An arginine-rich helix beside a patch of exposed hydrophobic side chains poses a double problem: a binder has to cover the nonpolar surface while accommodating the positive charge next to it. That was the site here, on the ribonuclease VapC from a Deltaproteobacteria bacterium, and the binder was a 72-residue helical minibinder. All structures and binding outcomes came from prediction, and none was measured.

Target sequence: MIAFFDTSVHIGLLRGALSPAAVLREVGRAPIRLSPVVASELLRGTSGRTRRTVARLVRRLLPLEPPSWRECWIEAGWLLPRIFPDHEEVGLARLQNDALLALTARHTGAILLSRDAHFAAFRRHVPFALTTLG

Starting binder: NNDKEIEDLIKMVFEKDDIDVEDLSSRIKYLSKKLSPKDFKQLVALLGYLRMVKGNSGSAFKLIKKIYDELN

The predicted pose of the binder on its target:
Amino acid sequence: MIAFFDTSVHIGLLRGALSPAAVLREVGRAPIRLSPVVASELLRGTSGRTRRTVARLVRRLLPLEPPSWRECWIEAGWLLPRIFPDHEEVGLARLQNDALLALTARHTGAILLSRDAHFAAFRRHVPFALTTLG
Amino acid sequence: NNDKEIEDLIKMVFEKDDIDVEDLSSRIKYLSKKLSPKDFKQLVALLGYLRMVKGNSGSAFKLIKKIYDELN
């Protein structure tokens, strides 16, 4: 089994707000891979030493990708209005990225770790392995 | 000054498969004396994270985790 994190878990670990030991208890021996969606968010949202560390992660972690990005993007378009019929324009890009992560987990069988409770809404509509951290 | 020691330690922890635990301990102890308590706690958390994502078993991770737990 493979694990991957959303941006909230990576940022929590980078800033010391989230204990590596707590995450390890959930991951176990599963290899950790990096979604390109998350890599992009991390690079865009960090600077200085933190961004240099993110660049190391991007170079060294194996990527996690669904079998078809084309199909995931299209599937997200069908899925998002069903889960979030009242989504606001400001949050649309984040909702799209979250849909891609949920669908990556679904189509790869990898477990997604997240600090954001909103993935539960995706989980009610699409079966995928999810662990929500506090 | 401390930037070089910090960067070298980050590279060692994330890039090397085999780490001399006594060398690692000595480098962390040196920085504990040079950094503020806040910066040191953040550094130890970062090292734990990097070693975890590389491979979550081994004596290097156990040492880093022990130091992290002692700071909390």

In the starting model, binder helix 1 lay against target R49, R56 and R60. Helices 3 and 4 covered the hydrophobic patch, including target L13, L14, P20, L24 and L57. Each mutant was built on, and compared with, the best design so far, called the template. All swaps were in the binder.

## Mutant 1: E15K

E15K reversed a charge on helix 1, where the glutamate had formed a salt bridge with target R56 and packed against R60. Predicted affinity decreased sharply, and the swap was dropped. The lysine lost the bridge and only grazed R60. Placing a cation beside these arginines probably turned attraction into repulsion.

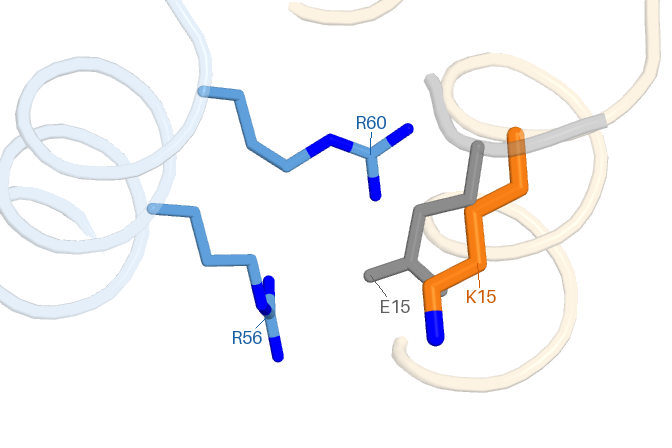
E15K beside target R56 and R60, with the old side chain in gray, the new one in orange and target residues in blue. Throughout, dashed lines are the polar contacts of just the one model drawn; a bond that most other predictions lack is treated as absent in the text.

## Mutant 2: L46V

L46V shortened a helix 3 leucine that had made only glancing contact with target L14 and T53. Predicted affinity increased, and this mutant became the template. The valine packed against target L14, although binder V53 lost its contact with target I32. The compact, branched side chain may have fitted the space more neatly.

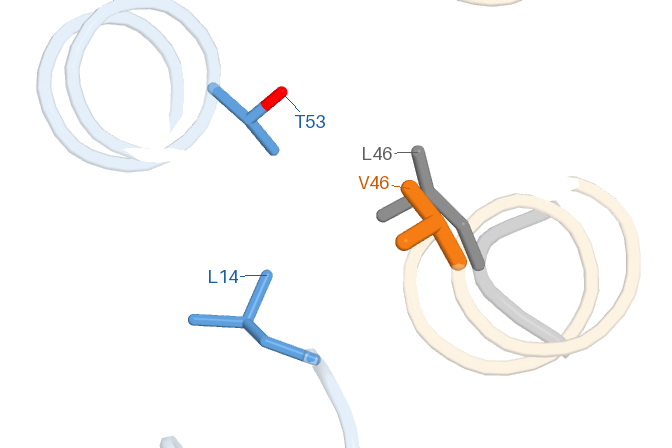
L46V with target L14 and T53.

## Mutant 3: I10S

In the template, binder I10 on helix 1 brushed target R49, T53 and R56. With I10S, predicted affinity decreased, so the template stood. The serine only skimmed R56. Binder E7 also lost a salt bridge to target R49, and binder L50 came away from target T53 and L57, suggesting that the isoleucine had helped position its neighbours.

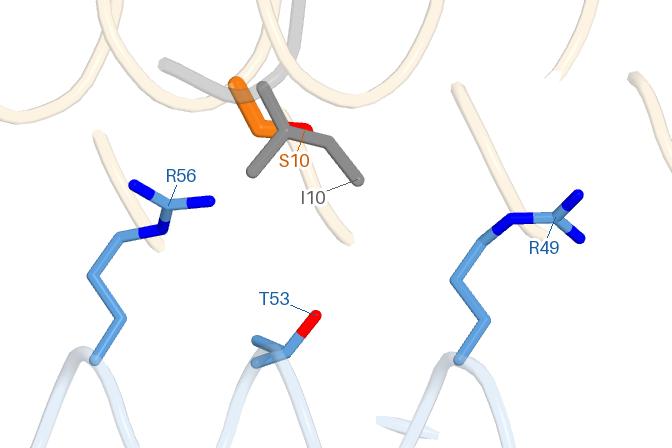
I10S with target R49, T53 and R56.

## Mutant 4: I10S+G48F

I10S+G48F paired that same removal of the isoleucine with a phenylalanine on helix 3, where the glycine had scarcely reached target P20. The pair increased predicted affinity, and both swaps entered the template.

S10 made no steady contact, whereas F48 packed against target P20, A21 and L24. On helix 4, binder K65 gained contact with target L24 and Y68 a hydrogen bond to target S19, while binder V46 lost its packing on target L14. Since I10S alone had been unfavorable on the same template, the gain pointed to G48F, whose ring presumably covered nonpolar surface that glycine had left bare.

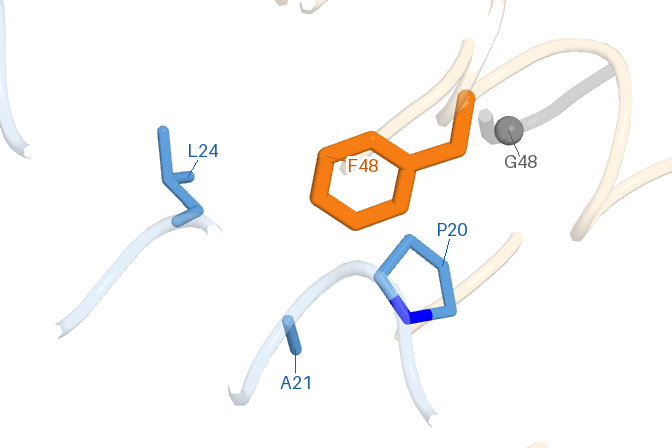
G48F with target P20, A21 and L24.

## Mutant 5: F48Y

F48Y added a hydroxyl to the ring lying on target P20, A21 and L24. The result was a decrease in predicted affinity, and phenylalanine stayed. Tyrosine kept P20 and L24 but lost A21, and binder F61 and K65 both lost their packing on target L24. The polar tip may have shifted the ring enough to unsettle this cluster.

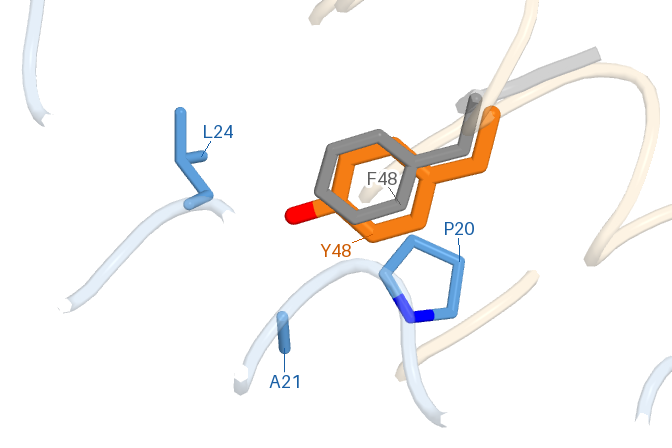
F48Y with target P20, A21 and L24.

## Mutant 6: Q42M

Binder Q42, on helix 3, lightly touched target L14, R15 and G16. Q42M left predicted affinity about the same and was not kept. Methionine did pack against R15 and G16, but extra nonpolar contact at this helix-to-loop junction apparently counted for little.

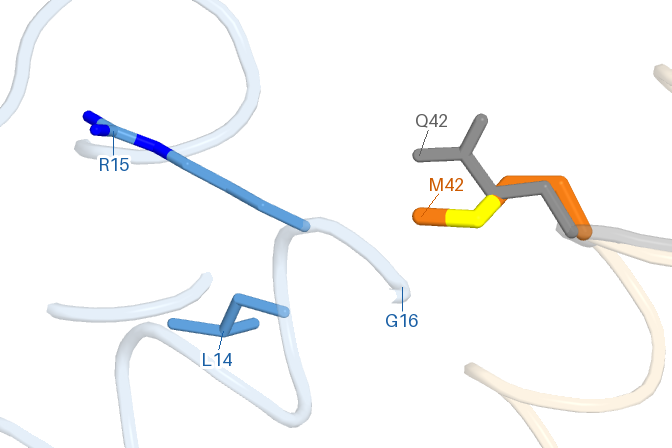
Q42M with target L14, R15 and G16.

## Mutant 7: K11R

K11R exchanged one cation for another on helix 1, where the lysine had just reached target R56. Predicted affinity hardly moved, and the lysine remained. The arginine packed against R56 but also brought like charges close together, and the two effects may have cancelled.

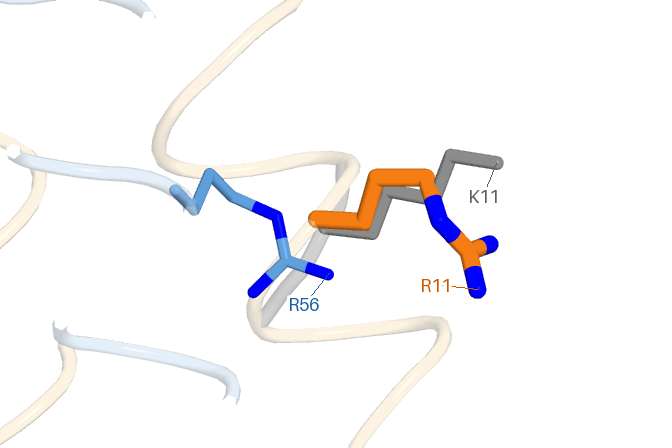
K11R beside target R56.

## Mutant 8: D3L

D3L replaced the aspartate near the start of helix 1 that formed a salt bridge with target R49. There was no appreciable change in predicted affinity, and the template was retained. Leucine made little contact with R49, while binder K11 picked up packing on target R56. A salt bridge at the end of a helix, probably well exposed to water, may have been worth little.

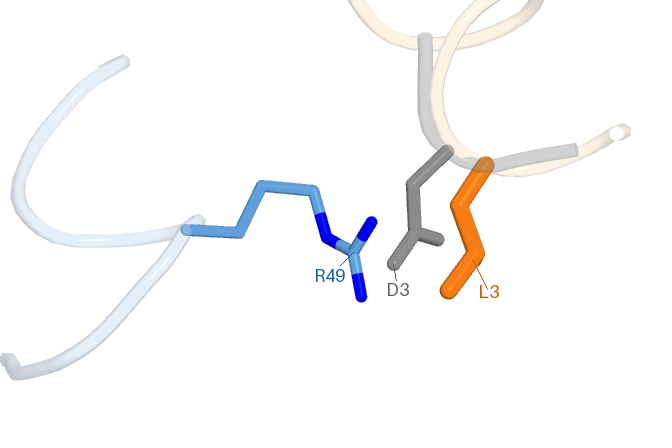
D3L beside target R49.

## Mutant 9: E15Q

By now binder E15 formed salt bridges with target R56 and R59, and met R60 through packing and a backbone hydrogen bond. E15Q removed its charge while preserving its size. Predicted affinity held steady, and the swap was not adopted.

Of those contacts, glutamine retained only the packing on R60. Taken with E15K on the starting design, this suggested that avoiding positive charge here mattered more than keeping the salt bridges.

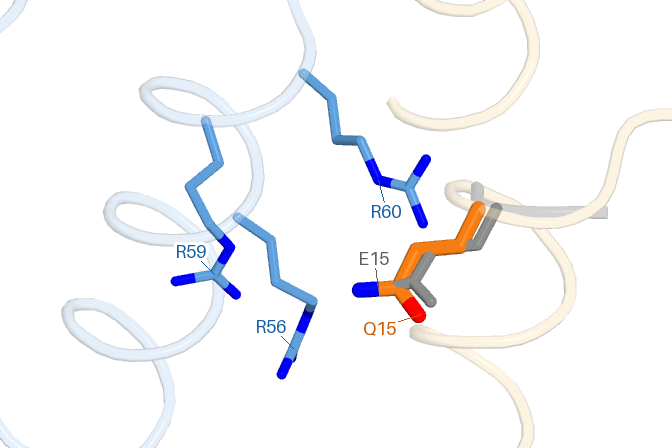
E15Q with target R56, R59 and R60.

## Mutant 10: F14R

F14R put an arginine on helix 1 in place of a ring that packed against target R56, L57, R60 and L61. A large decrease in predicted affinity ruled it out. The arginine packed only on R56, with their positive charges close together, and binder E7 and E15 lost salt bridges to target R52 and R59, respectively. Repulsion probably compounded the loss of nonpolar packing.

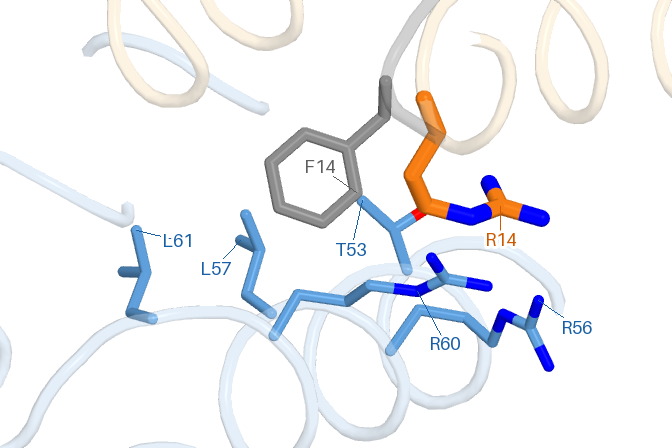
F14R with target T53, R56, L57, R60 and L61.

## Mutant 11: K54E

Binder K54, on helix 3, had no consistent contact with the target. Reversing its charge with K54E gave essentially unchanged predicted affinity, so it was not carried forward. The glutamate packed against target R60 and formed a salt bridge with it, but binder E15 lost its packing there. The arginine may simply have traded partners.

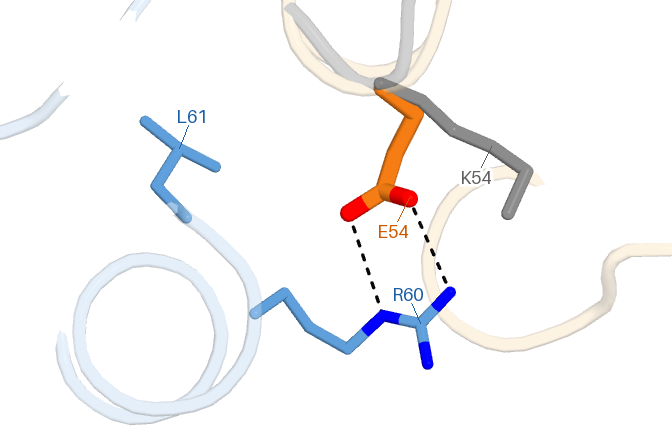
K54E with target R60 and L61.

## Mutant 12: F14Y

F14Y kept the aromatic ring that sat among target R56, L57, R60 and L61, and added a hydroxyl. Predicted affinity decreased, and F14 remained. Tyrosine still packed on the first three, but its packing on L61 gave way to a hydrogen bond with that residue's backbone. The bond may not have repaid the cost of taking the hydroxyl out of water.

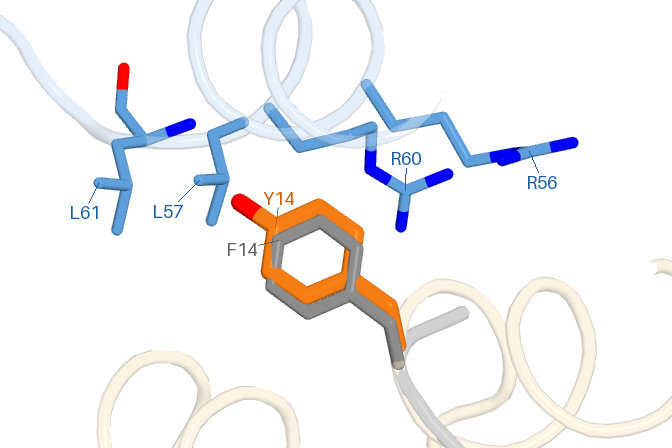
F14Y with target R56, L57, R60 and L61.

## Mutant 13: M52A

M52A trimmed a helix 3 methionine that rested on target V23 and L24. This brought a steep decrease in predicted affinity, and the mutant was discarded. Alanine reached L24 alone, while binder V53 lost target I32 and binder K65 lost target L24. New contacts elsewhere did not compensate, probably because the short side chain left a gap over the hydrophobic patch.

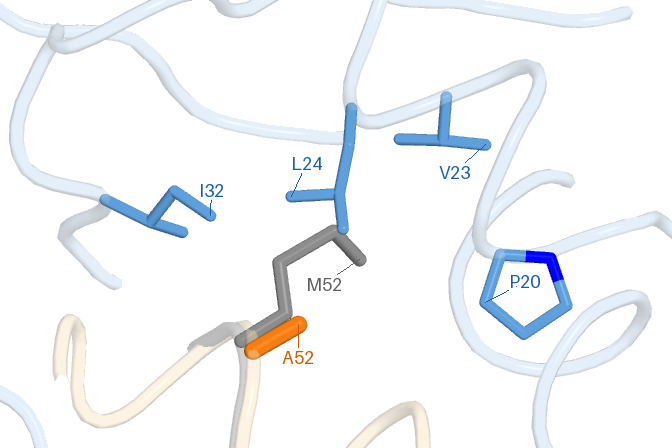
M52A with target P20, V23, L24 and I32.

## Mutant 14: Q42H

Q42H placed a histidine where the glutamine had been loosely touching target L14, R15 and G16. An increase in predicted affinity made this the new template. Histidine hydrogen-bonded to the backbone of target L14 and packed against R15, and binder V46 regained its packing on L14. Methionine had packed here without benefit, so a well-placed hydrogen bond from a compact ring plausibly made the difference.

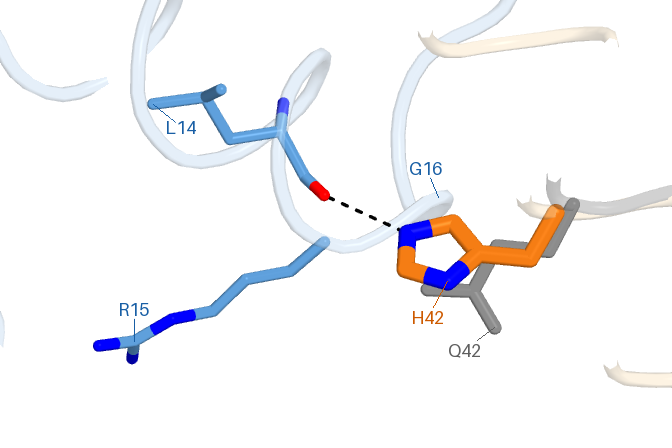
Q42H with target L14, R15 and G16.

## Mutant 15: D3E+Y49G

D3E+Y49G lengthened the acid paired with target R49 and removed a helix 3 tyrosine, which had hydrogen-bonded to target H10 and packed on L13, L14 and L57. Predicted affinity decreased greatly, and neither swap was kept.

Binder E3 made no salt bridge, G49 only grazed target L13 and P20, and H42 lost its backbone hydrogen bond. The missing tyrosine was the likelier cause, given the earlier tolerance of D3L, but neither swap was tested alone.

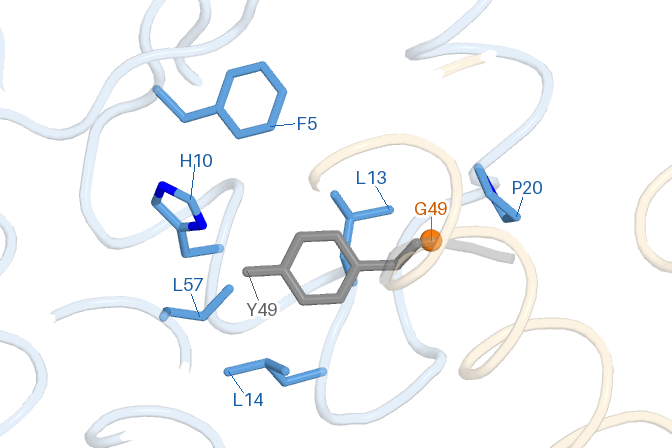
Y49G with target F5, H10, L13, L14, P20 and L57.

## Mutant 16: D3M+H42R

D3M+H42R replaced both the aspartate bridging to target R49 and the histidine that engaged target L14 and R15. Together they decreased predicted affinity, leaving the template as it was.

Methionine packed on R49 without a salt bridge, and arginine reproduced the histidine's hydrogen bond and packing. However, binder I6 lost target R49 and binder V46 lost target L14. A cation beside target R15 may have been unfavorable, but the effects of the two swaps could not be separated.

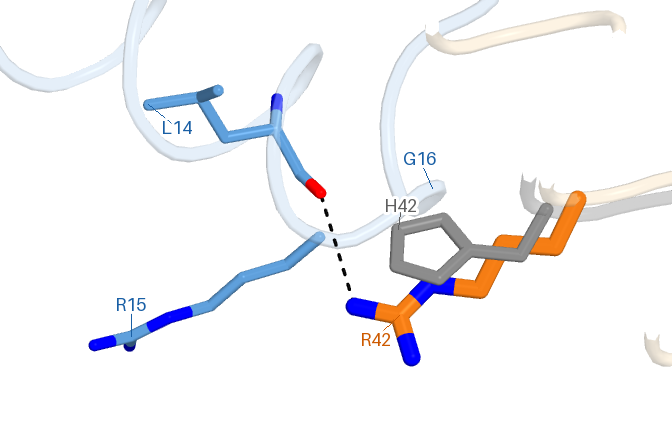
H42R with target L14, R15 and G16.

## Mutant 17: F14D

F14D substituted a small acid for the ring packed against target R56, L57, R60 and L61. Predicted affinity stayed roughly level, and the swap was not taken up.

Aspartate formed a salt bridge with R56, as binder E15 lost its own, and a backbone hydrogen bond with R60. Binder L50 gained packing on target T53 and L57. These gains may have offset the missing ring. An acid could complement the surrounding arginines, which neither tyrosine nor arginine at this position could do by charge.

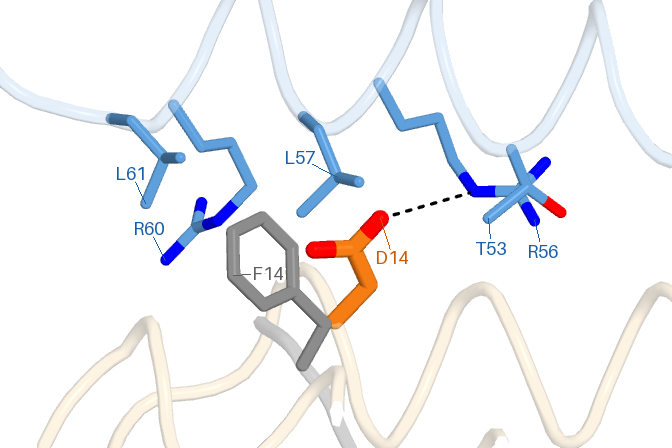
F14D with target T53, R56, L57, R60 and L61.

## What the target wants

The best design was mutant 14, carrying I10S+Q42H+L46V+G48F. Its predicted affinity was far higher than that of the starting binder, and its interface was modelled with confidence.

Final binder: NNDKEIEDLSKMVFEKDDIDVEDLSSRIKYLSKKLSPKDFKHLVAVLFYLRMVKGNSGSAFKLIKKIYDELN

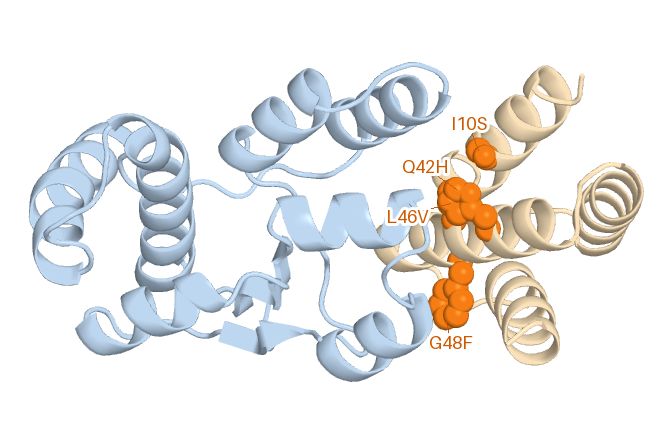
The whole final complex, with the target in pale blue, the binder in pale orange and side chains that differ from the start as orange spheres.

The predictions favored close nonpolar packing from helix 3: phenylalanine at binder position 48 over target P20, A21 and L24, a long hydrophobic side chain at 52 against target V23 and L24, and valine at 46 against target L14. At the edge of this patch they favored histidine at 42, hydrogen-bonded to the target backbone. Binder Y49, reaching target H10 and the nearby leucines, also looked worth preserving, although its role was never isolated. Serine at 10 was carried along with G48F and had been unfavorable alone.

Along the target's arginines, the predictions favored phenylalanine or aspartate at binder position 14 and glutamate or glutamine at 15. Individual salt bridges mattered less: removing them at 3 or 15, or adding one at 54, made little difference. The changes to avoid were positive charge at 14 or 15, tyrosine in place of phenylalanine at 14 or 48, and cutting position 52 back to alanine.